The target is a bacterial acylphosphatase, a small enzyme that hydrolyzes acyl phosphates. The binder is an antibody Fv, numbered sequentially along each chain.

Target sequence: MVIRRRVVISGLVQGVAFRWYTRSKARELGLLGWVRNLANGRVEATFEGEEQNVYKMIEWCRRGPSHSRVEDLKIYEESPTGEFSDFEIRHTGGTLW

Starting binder: VH: QVQLVQSGAEVKKPGSSVKVSCKASGGSSSIDDVSWVRQAPGQGLEWMGWIRTLVETTNYAQKFQGRVIITADESSNTAYMELNSLKSEDTAVYYCAKGQLYVSIRIGYLYLNLFDIWGQGTMVTVSS VL: DIVLTQTPLSLPVSLGDQASISCRSSQSVVSSSGYSYLHWYLQKPGQSPKLLIYKVSNRYSGVPDRFSGSGSGTDFTLKISRVEAEDLGVYFCSQTTHSPRTTFGAGTKLELK

Predicted structure:
């Protein structure tokens, strides 16, 4: 079953290649969506794909790459839309809009 | 116990703007996801939009797009709703609301998007 | 946008009656996770709304067991087995499946005959 989850990751998660490793892992798991840094030091991601692999992805995010420290991870349910064709790193988000 | 305390009633003229505040206290020390809901006299509830403070992202109901601005100030634990170009039809009680409910899943907690905490409401009257 | 239609809009009762309120959605409210995010709120006069039932059938903390919710897909029902004076007010159904938006029904006023 295809699902979509939005996650917000807090801790020592920027400046540790978190976004690069997230994209690499998401592509390995066949997931679509995006990851970005936030101006407040957090990381935000959207994962869309097979339910089992979305949960594997989020479990990986809780551990994080080497030199990261994930202190909290907030999960939101969203409806899958099929809008994504790849998994991308997006520009830093926040008050830009 | 999280509580939401809103600013006082306002009387406004058509064409002006109003900015209602909503301060979180108790429980968590930071304001996070907040929705704004209004209710015209004798009418039902109308969702206006939300802010997810942690991701600095807003979403507005189509009816209010272009007229509503929802913001937050983490340092004061306060969310704000500004409604511009007021009309008499905007006379209503304006509520801020948030939720704390979640379901447990294998990898953590999935937060529900619903309202178990409401502010006391702010009456905004728009009259000539 | 999704529309929630409540019937009836006014429900006159005597204390002790069973009451039943319907909420029908213009689209399915079943999420990709299989949950239906259909909720019920009660608003008493002069008060803010209060959460009563969430995810169709789950009673919020402190809500008496005379309240029950049921339904699936597009058709949902709130029942009160024996109406008490404290149950009078306006009942709203709400959906949050079509995130990020929240939709409310127009309300059902439960009032004495």
């Amino acid at each position: 079953m295809v699902i979509r989850r939005r996650v917000v990751i807090s801790g020592l998660v920027q400046g540790v290649a978190f976004r690069w490793y997230t994209r690499s892992k998401a592509r390995e798991l066949g997931l679509l969506g995006w990851v970005r840094n936030l101006a407040n030091g957090r990381v935000e991601a959207t994962f869309e794909g097979e339910e089992q692999n979305v949960y594997k992805m989020i479990e990986w995010c809780r551990r994080g790459p080497s030199h990261s420290r994930v202190e909290d991870l907030k999960i939101y349910e969203e409806s899958p839309t099929g809008e994504f064709s790849d998994f991308e790193i997006r520009h830093t988000g926040g008050t830009l809009w | 116990q999280v509580q939401l305390v809103q600013s006082g009633a306002e009387v406004k003229k058509p064409g002006s703007s109003v900015k209602v505040s909503c301060k979180a206290s108790g429980g968590s020390s930071s304001i996070d996801d907040v929705s704004w809901v209004r209710q015209a006299p004798g009418q039902g509830l109308e969702w206006m939009g939300w802010i997810r403070t942690l991701v600095e992202t807003t979403n507005y109901a189509q009816k209010f797009q272009g007229r509503v601005i929802i913001t937050a100030d983490e340092s004061s634990n306060t969310a704000y709703m500004e409604l511009n170009s007021l009309k008499s039809e905007d006379t209503a009680v304006y509520y801020c609301a948030k939720g704390q409910l979640y379901v447990s899943i294998r990898i953590g907690y999935l937060y529900l998007n619903l309202f178990d905490i409401w502010g006391q409401g702010t009456m905004v009257t728009v009259s000539s | 946008d999704i529309v929630l239609t409540q019937t009836p809009l006014s429900l006159p009762v005597s204390l002790g009656d069973q009451a039943s309120i319907s909420c029908r959605s213009s689209q399915s409210v079943v999420s990709s996770s299989g949950y239906s995010y259909l909720h019920w709120y009660l608003q008493k006069p002069g008060q803010s709304p209060k959460l009563l039932i969430y995810k169709v059938s789950n009673r919020y903390s402190g809500v008496p067991d005379r309240f029950s919710g049921s339904g699936s897909g597009t058709d949902f029902t709130l029942k009160i087995s024996r109406v008490e004076a404290e149950d009078l007010g306006v009942y709203f159904c709400s959906q949050t499946t079509h995130s990020p938006r929240t939709t409310f029904g127009a309300g059902t006023k439960l009032e004495l005959k």

The site centers on the target strand from Lys74 to Glu77 and the neighboring helix bearing Tyr55, Ile58 and Glu59. Binder residues are labeled heavy-chain or light-chain; all others belong to the target. Every structure and change in binding described here is computed, not measured. Each step is compared with the reference, the best design so far.

## Step 1: light-chain Y35N

The Y35N mutant should bind about as avidly as the reference. The CDR-L1 tyrosine has no consistent target contact, and asparagine only grazes Glu77, so little seems to be at stake. The starting design remains the reference.

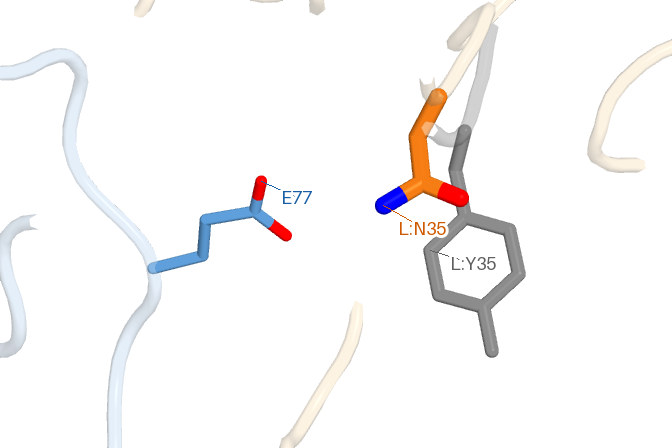
Light-chain Y35N near Glu77, with the old side chain gray, the new one orange and target residues blue. Throughout, dashed lines are the polar contacts of just the one model drawn; the discussion ignores those that don't recur across predictions.

## Step 2: light-chain S33Y

Next to the reference, the S33Y variant is predicted to bind far worse, and it is dropped. The serine hydrogen-bonds to Glu77 through both backbone and side chain. The variant has no reliable pose, but a bulky ring plausibly disrupts this close polar fit.

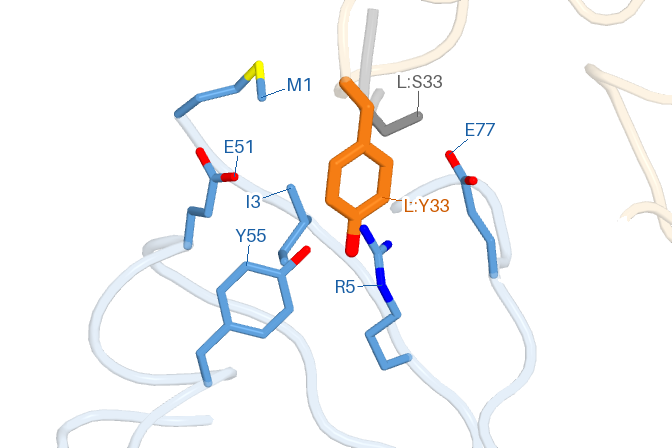
Light-chain S33Y, overlaid on the earlier pose, near Met1, Ile3, Arg5 and Glu77.

## Step 3: heavy-chain I107R

I107R seems to hurt predicted binding and is discarded. The CDR-H3 isoleucine nestles against Tyr55, Ile58, Glu59 and Ile75, between helix and strand. Arginine yields no dependable pose; this largely hydrophobic patch probably suits a long, charged side chain poorly.

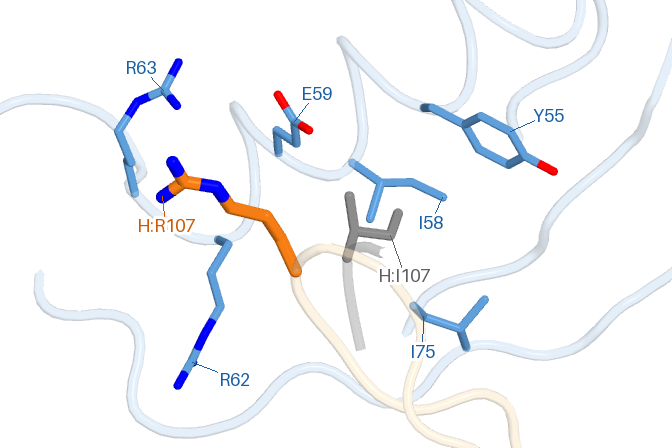
Heavy-chain I107R among Tyr55, Ile58, Glu59, Arg62 and Ile75.

## Step 4: heavy-chain R106Y and light-chain Y37F

With R106Y and Y37F, the complex is expected to be less stable, so neither is kept. The pair removes the arginine's salt bridge to Glu59 and the tyrosine hydroxyl that hydrogen-bonds to Glu77. The new pose is uncertain, and either mutation could be responsible.

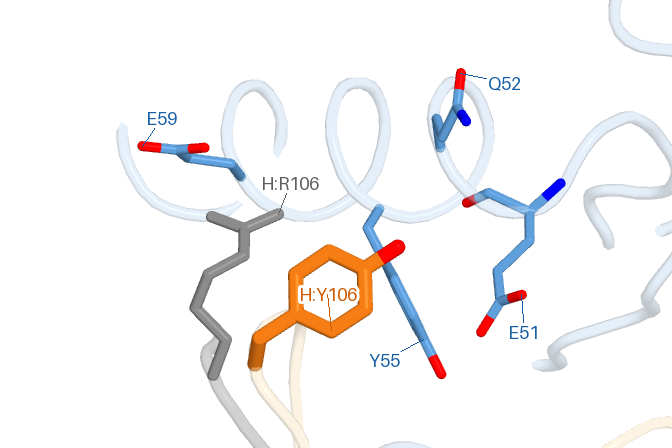
Heavy-chain R106Y, overlaid on the earlier pose, near Tyr55 and Glu59.

## Step 5: heavy-chain R106P

R106P is a predicted affinity-enhancing change and becomes the reference. Proline gives up the Glu59 salt bridge and merely brushes Tyr55. However, heavy-chain Ile105 now packs against Tyr55, the heavy-chain Ile107 backbone hydrogen-bonds to Arg62, and heavy-chain Asp32 bonds to Tyr76, while heavy-chain Tyr111 loses its backbone bond to Ile75. Proline's restricted backbone may shape CDR-H3 so that its neighbors fit the helix better.

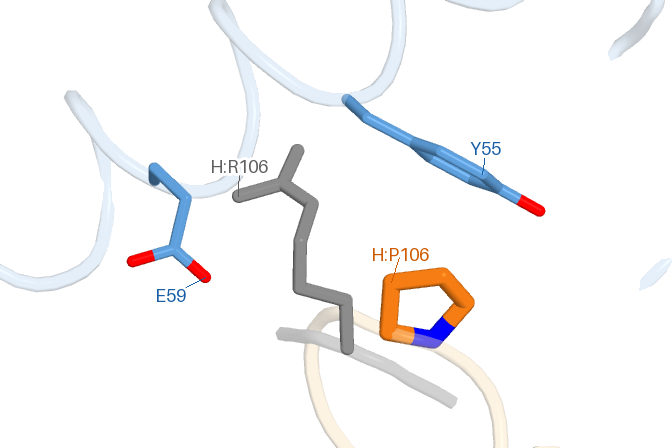
Heavy-chain R106P beside Tyr55 and Glu59.

## Step 6: heavy-chain Y109V

The Y109V mutant should bind less avidly than the reference and is set aside. Both side chains only skim Ile75, and heavy-chain Tyr111 actually gains contacts with Lys74 and Ile75. The contacts do not explain the loss.

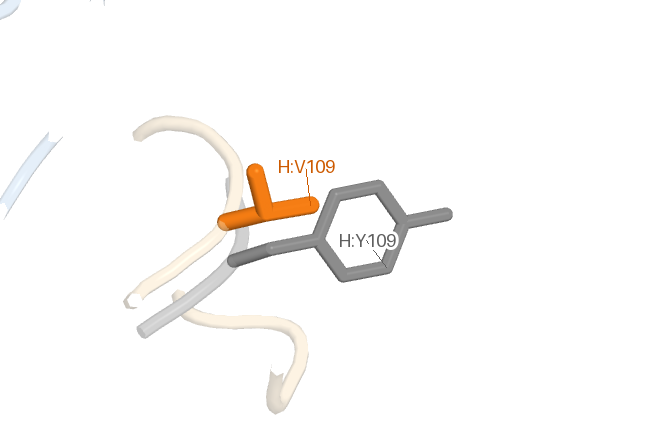
Heavy-chain Y109V, with no target residue close enough to draw.

## Step 7: heavy-chain D33L

Compared with the reference, D33L is modelled as binding far worse and is not retained. This CDR-H1 aspartate now has only a glancing contact with Tyr76, too little to explain the result, and the variant's pose is unresolved. The carboxylate may support the binder's loops or complement nearby positive charge.

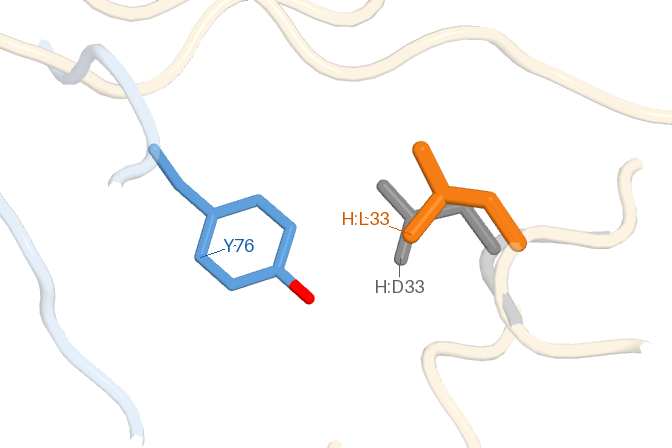
Heavy-chain D33L, overlaid on the earlier pose, near Tyr76.

## Step 8: heavy-chain I105L

I105L seems to hurt predicted binding badly, and the reference stands. Isoleucine packs against Tyr55, whereas leucine finds no lasting contact. Farther away, heavy-chain Leu54 trades Val8 and Lys74 for Arg42. The two side chains are isomers, so shape, perhaps isoleucine's branching near the backbone, appears to matter beyond hydrophobicity.

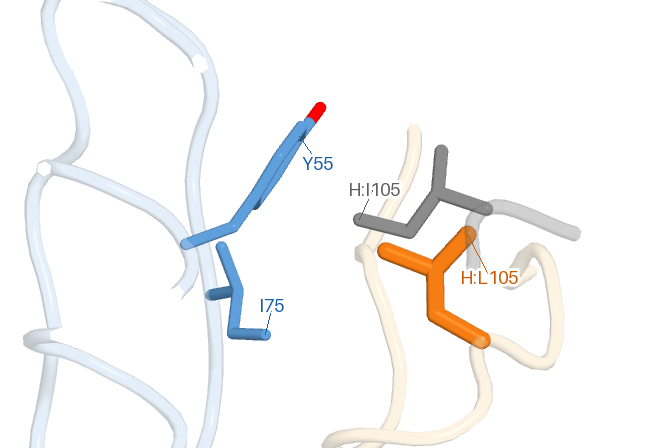
Heavy-chain I105L near Tyr55 and Ile75.

## Step 9: heavy-chain P106L and light-chain S31V

If the binder acquires P106L and S31V, the complex is predicted to be less stable; both are dropped. The leucine lightly touches Glu59 and Arg62, and the valine rests on Ser79 where serine hydrogen-bonded to Glu77. The pose shifts, separating heavy-chain Ile105 from Tyr55 and heavy-chain Ile107 from Ile58. This fits a shaping role for proline, though neither mutation is isolated.

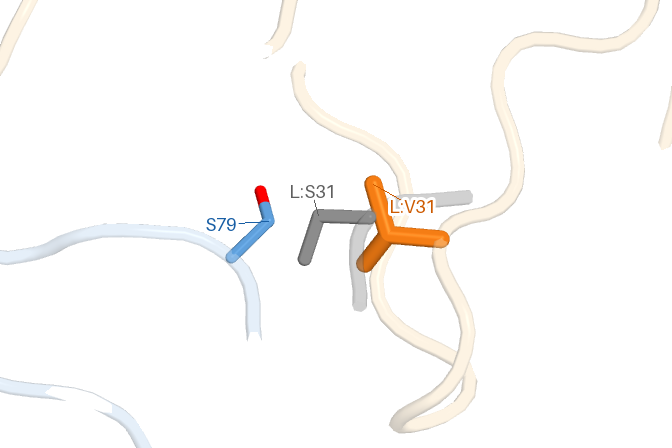
Light-chain S31V near Ser79, with the old binder overlaid on the new pose.

## Step 10: heavy-chain L54I and V55Y

Together, L54I and V55Y are computed to reduce affinity sharply and are discarded. In CDR-H2, the leucine contacts Val8 and Lys74 and makes a backbone hydrogen bond to Asn40, while the valine lies against Val8, Leu38 and Glu44. In a shifted pose, both replacements meet Arg36, and the tyrosine also reaches Arg90. These contacts apparently cannot offset the lost packing, which includes heavy-chain Ile105 on Tyr55.

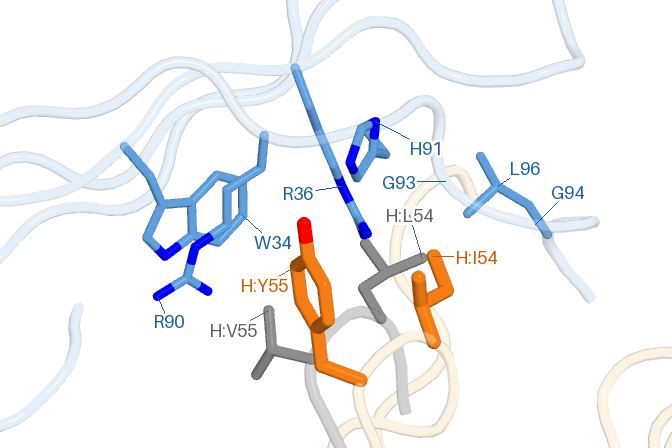
Heavy-chain L54I and V55Y near Arg36 and Arg90, with the old binder overlaid on the new pose.

## Step 11: light-chain Y37Q

The Y37Q mutant should bind less avidly than the reference and is not kept. Glutamine preserves the hydrogen bond to Glu77, so that bond alone seems insufficient. The rigid ring may help position the binder: without it, heavy-chain Leu54 leaves Val8 and heavy-chain Arg52 approaches the like-charged Arg6.

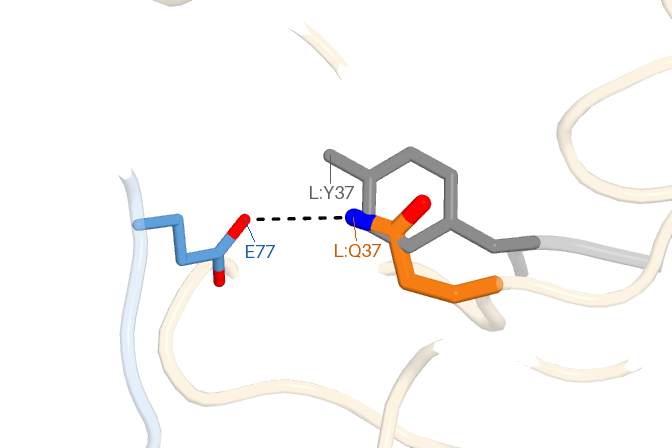
Light-chain Y37Q beside Glu77.

## Step 12: heavy-chain D32L and Y109E

Next to the reference, the D32L and Y109E variant is predicted to bind far worse and is dropped. Leucine cannot reproduce the aspartate's salt bridge to Lys74 or hydrogen bond to Tyr76, and glutamate puts a charge where tyrosine grazed Ile75. No trustworthy pose emerges, and the two effects cannot be separated.

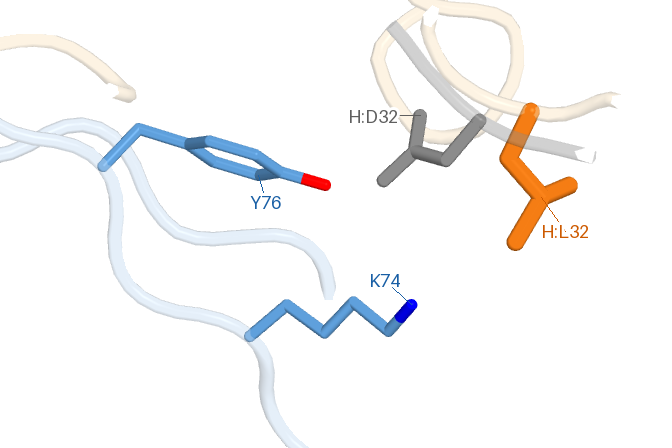
Heavy-chain D32L, overlaid on the earlier pose, near Lys74 and Tyr76.

## Step 13: light-chain S32L

S32L seems to help predicted binding and joins R106P in the reference. The serine's hydrogen bond to Glu77 gives way to leucine packing against Val2, Pro80 and Thr81, plus a backbone bond to Pro80. As the pose shifts, light-chain Ser33 loses a Glu77 bond, heavy-chain Thr57 bonds to Arg36, and heavy-chain Tyr111 regains its backbone pairing with Ile75. Covering nonpolar surface beyond the strand probably outweighs the lost serine bonds.

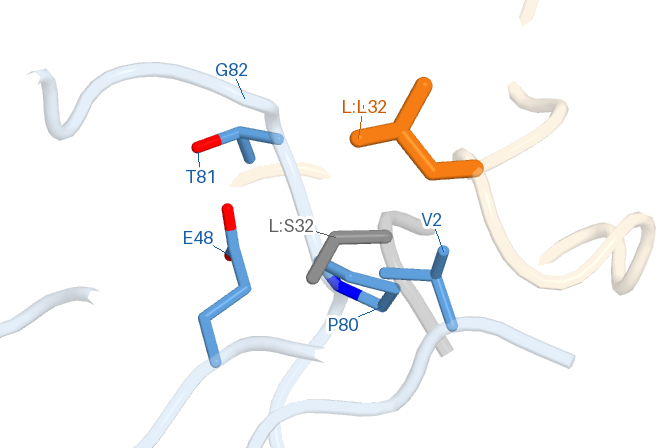
Light-chain S32L near Val2, Pro80 and Thr81, with the old binder overlaid on the new pose.

## Step 14: heavy-chain E56L and L110K

With E56L and L110K, the complex is expected to be much less stable, so both are discarded. The glutamate only brushes Thr95, but the original leucine lies across Arg5, Ile75, Tyr76 and Glu77. Lysine would bring positive charge to that packed spot beside Arg5, making it the likelier cause, although it is not tested alone and the pose is uncertain.

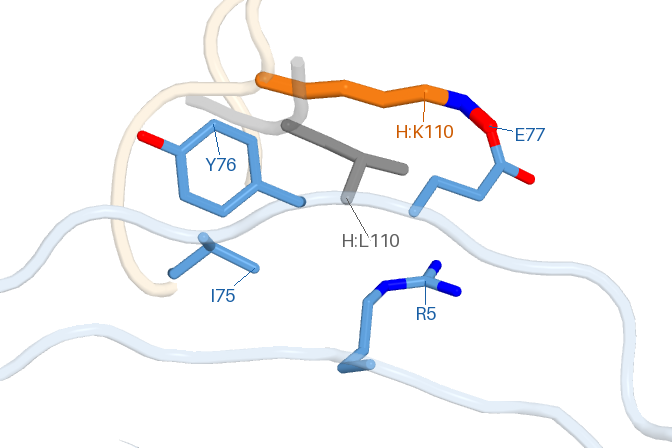
Heavy-chain L110K among Arg5, Ile75, Tyr76 and Glu77.

## Step 15: heavy-chain T57E and light-chain S33D

T57E with S33D is a predicted affinity-enhancing change, and both are carried forward. The glutamate only grazes Arg36, to which threonine hydrogen-bonded, and the aspartate contacts Ile3 and Pro80 where serine met Met1 and Pro80. Heavy-chain Asp33 gains a salt bridge to Arg6, while heavy-chain Leu54 loses its Asn40 bond. Extra negative charge may suit this arginine-bearing face, but neither new residue forms a salt bridge, and neither can be credited alone.

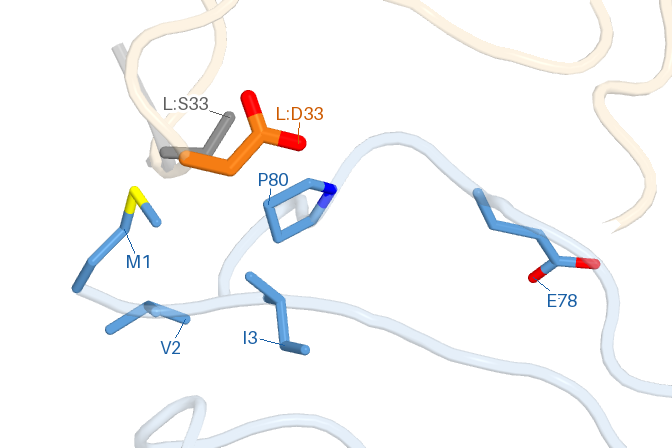
Light-chain S33D near Met1, Ile3 and Pro80.

## The resulting design

The best design carries heavy-chain T57E and R106P with light-chain S32L and S33D. It is predicted to bind far better than the start, with a confidently modelled interface.

Final binder: VH: QVQLVQSGAEVKKPGSSVKVSCKASGGSSSIDDVSWVRQAPGQGLEWMGWIRTLVEETNYAQKFQGRVIITADESSNTAYMELNSLKSEDTAVYYCAKGQLYVSIPIGYLYLNLFDIWGQGTMVTVSS VL: DIVLTQTPLSLPVSLGDQASISCRSSQSVVSLDGYSYLHWYLQKPGQSPKLLIYKVSNRYSGVPDRFSGSGSGTDFTLKISRVEAEDLGVYFCSQTTHSPRTTFGAGTKLELK

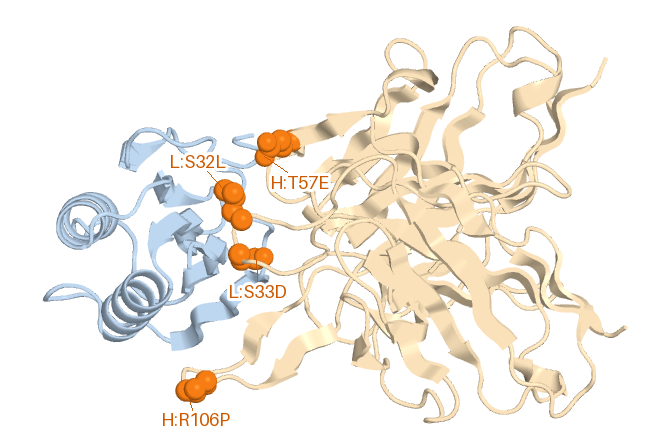
The final complex, with the target pale blue, the binder pale orange and mutated side chains as orange spheres.

## What this target wants

At the helix, the predictions favor isoleucine at heavy-chain 105 and 107, covering Tyr55 and the patch around Ile58 and Ile75, with proline between them. Along the strand, the favored design has heavy-chain Leu110 for packing and heavy-chain Tyr111 for backbone pairing with Ile75 and Glu77. Light-chain Tyr37 rests against Glu77, which forms a salt bridge with light-chain Lys55.

Beyond the strand, the predictions favor leucine at light-chain 32, against Pro80 and Thr81, and accommodate a small polar or acidic residue at light-chain 33. They also favor keeping heavy-chain Asp33, which ends up paired with Arg6, and heavy-chain Tyr109, despite its scant contact.

They disfavor arginine at heavy-chain 107, even a conservative leucine at heavy-chain 105, glutamine at light-chain 37 and, at least in the starting pose, tyrosine at light-chain 33. Paired mutations suggest more tentatively avoiding charge at heavy-chain 110 and bulk at heavy-chain 55. An individual salt bridge or hydrogen bond can be worth giving up when the modelled loops pack better as a result.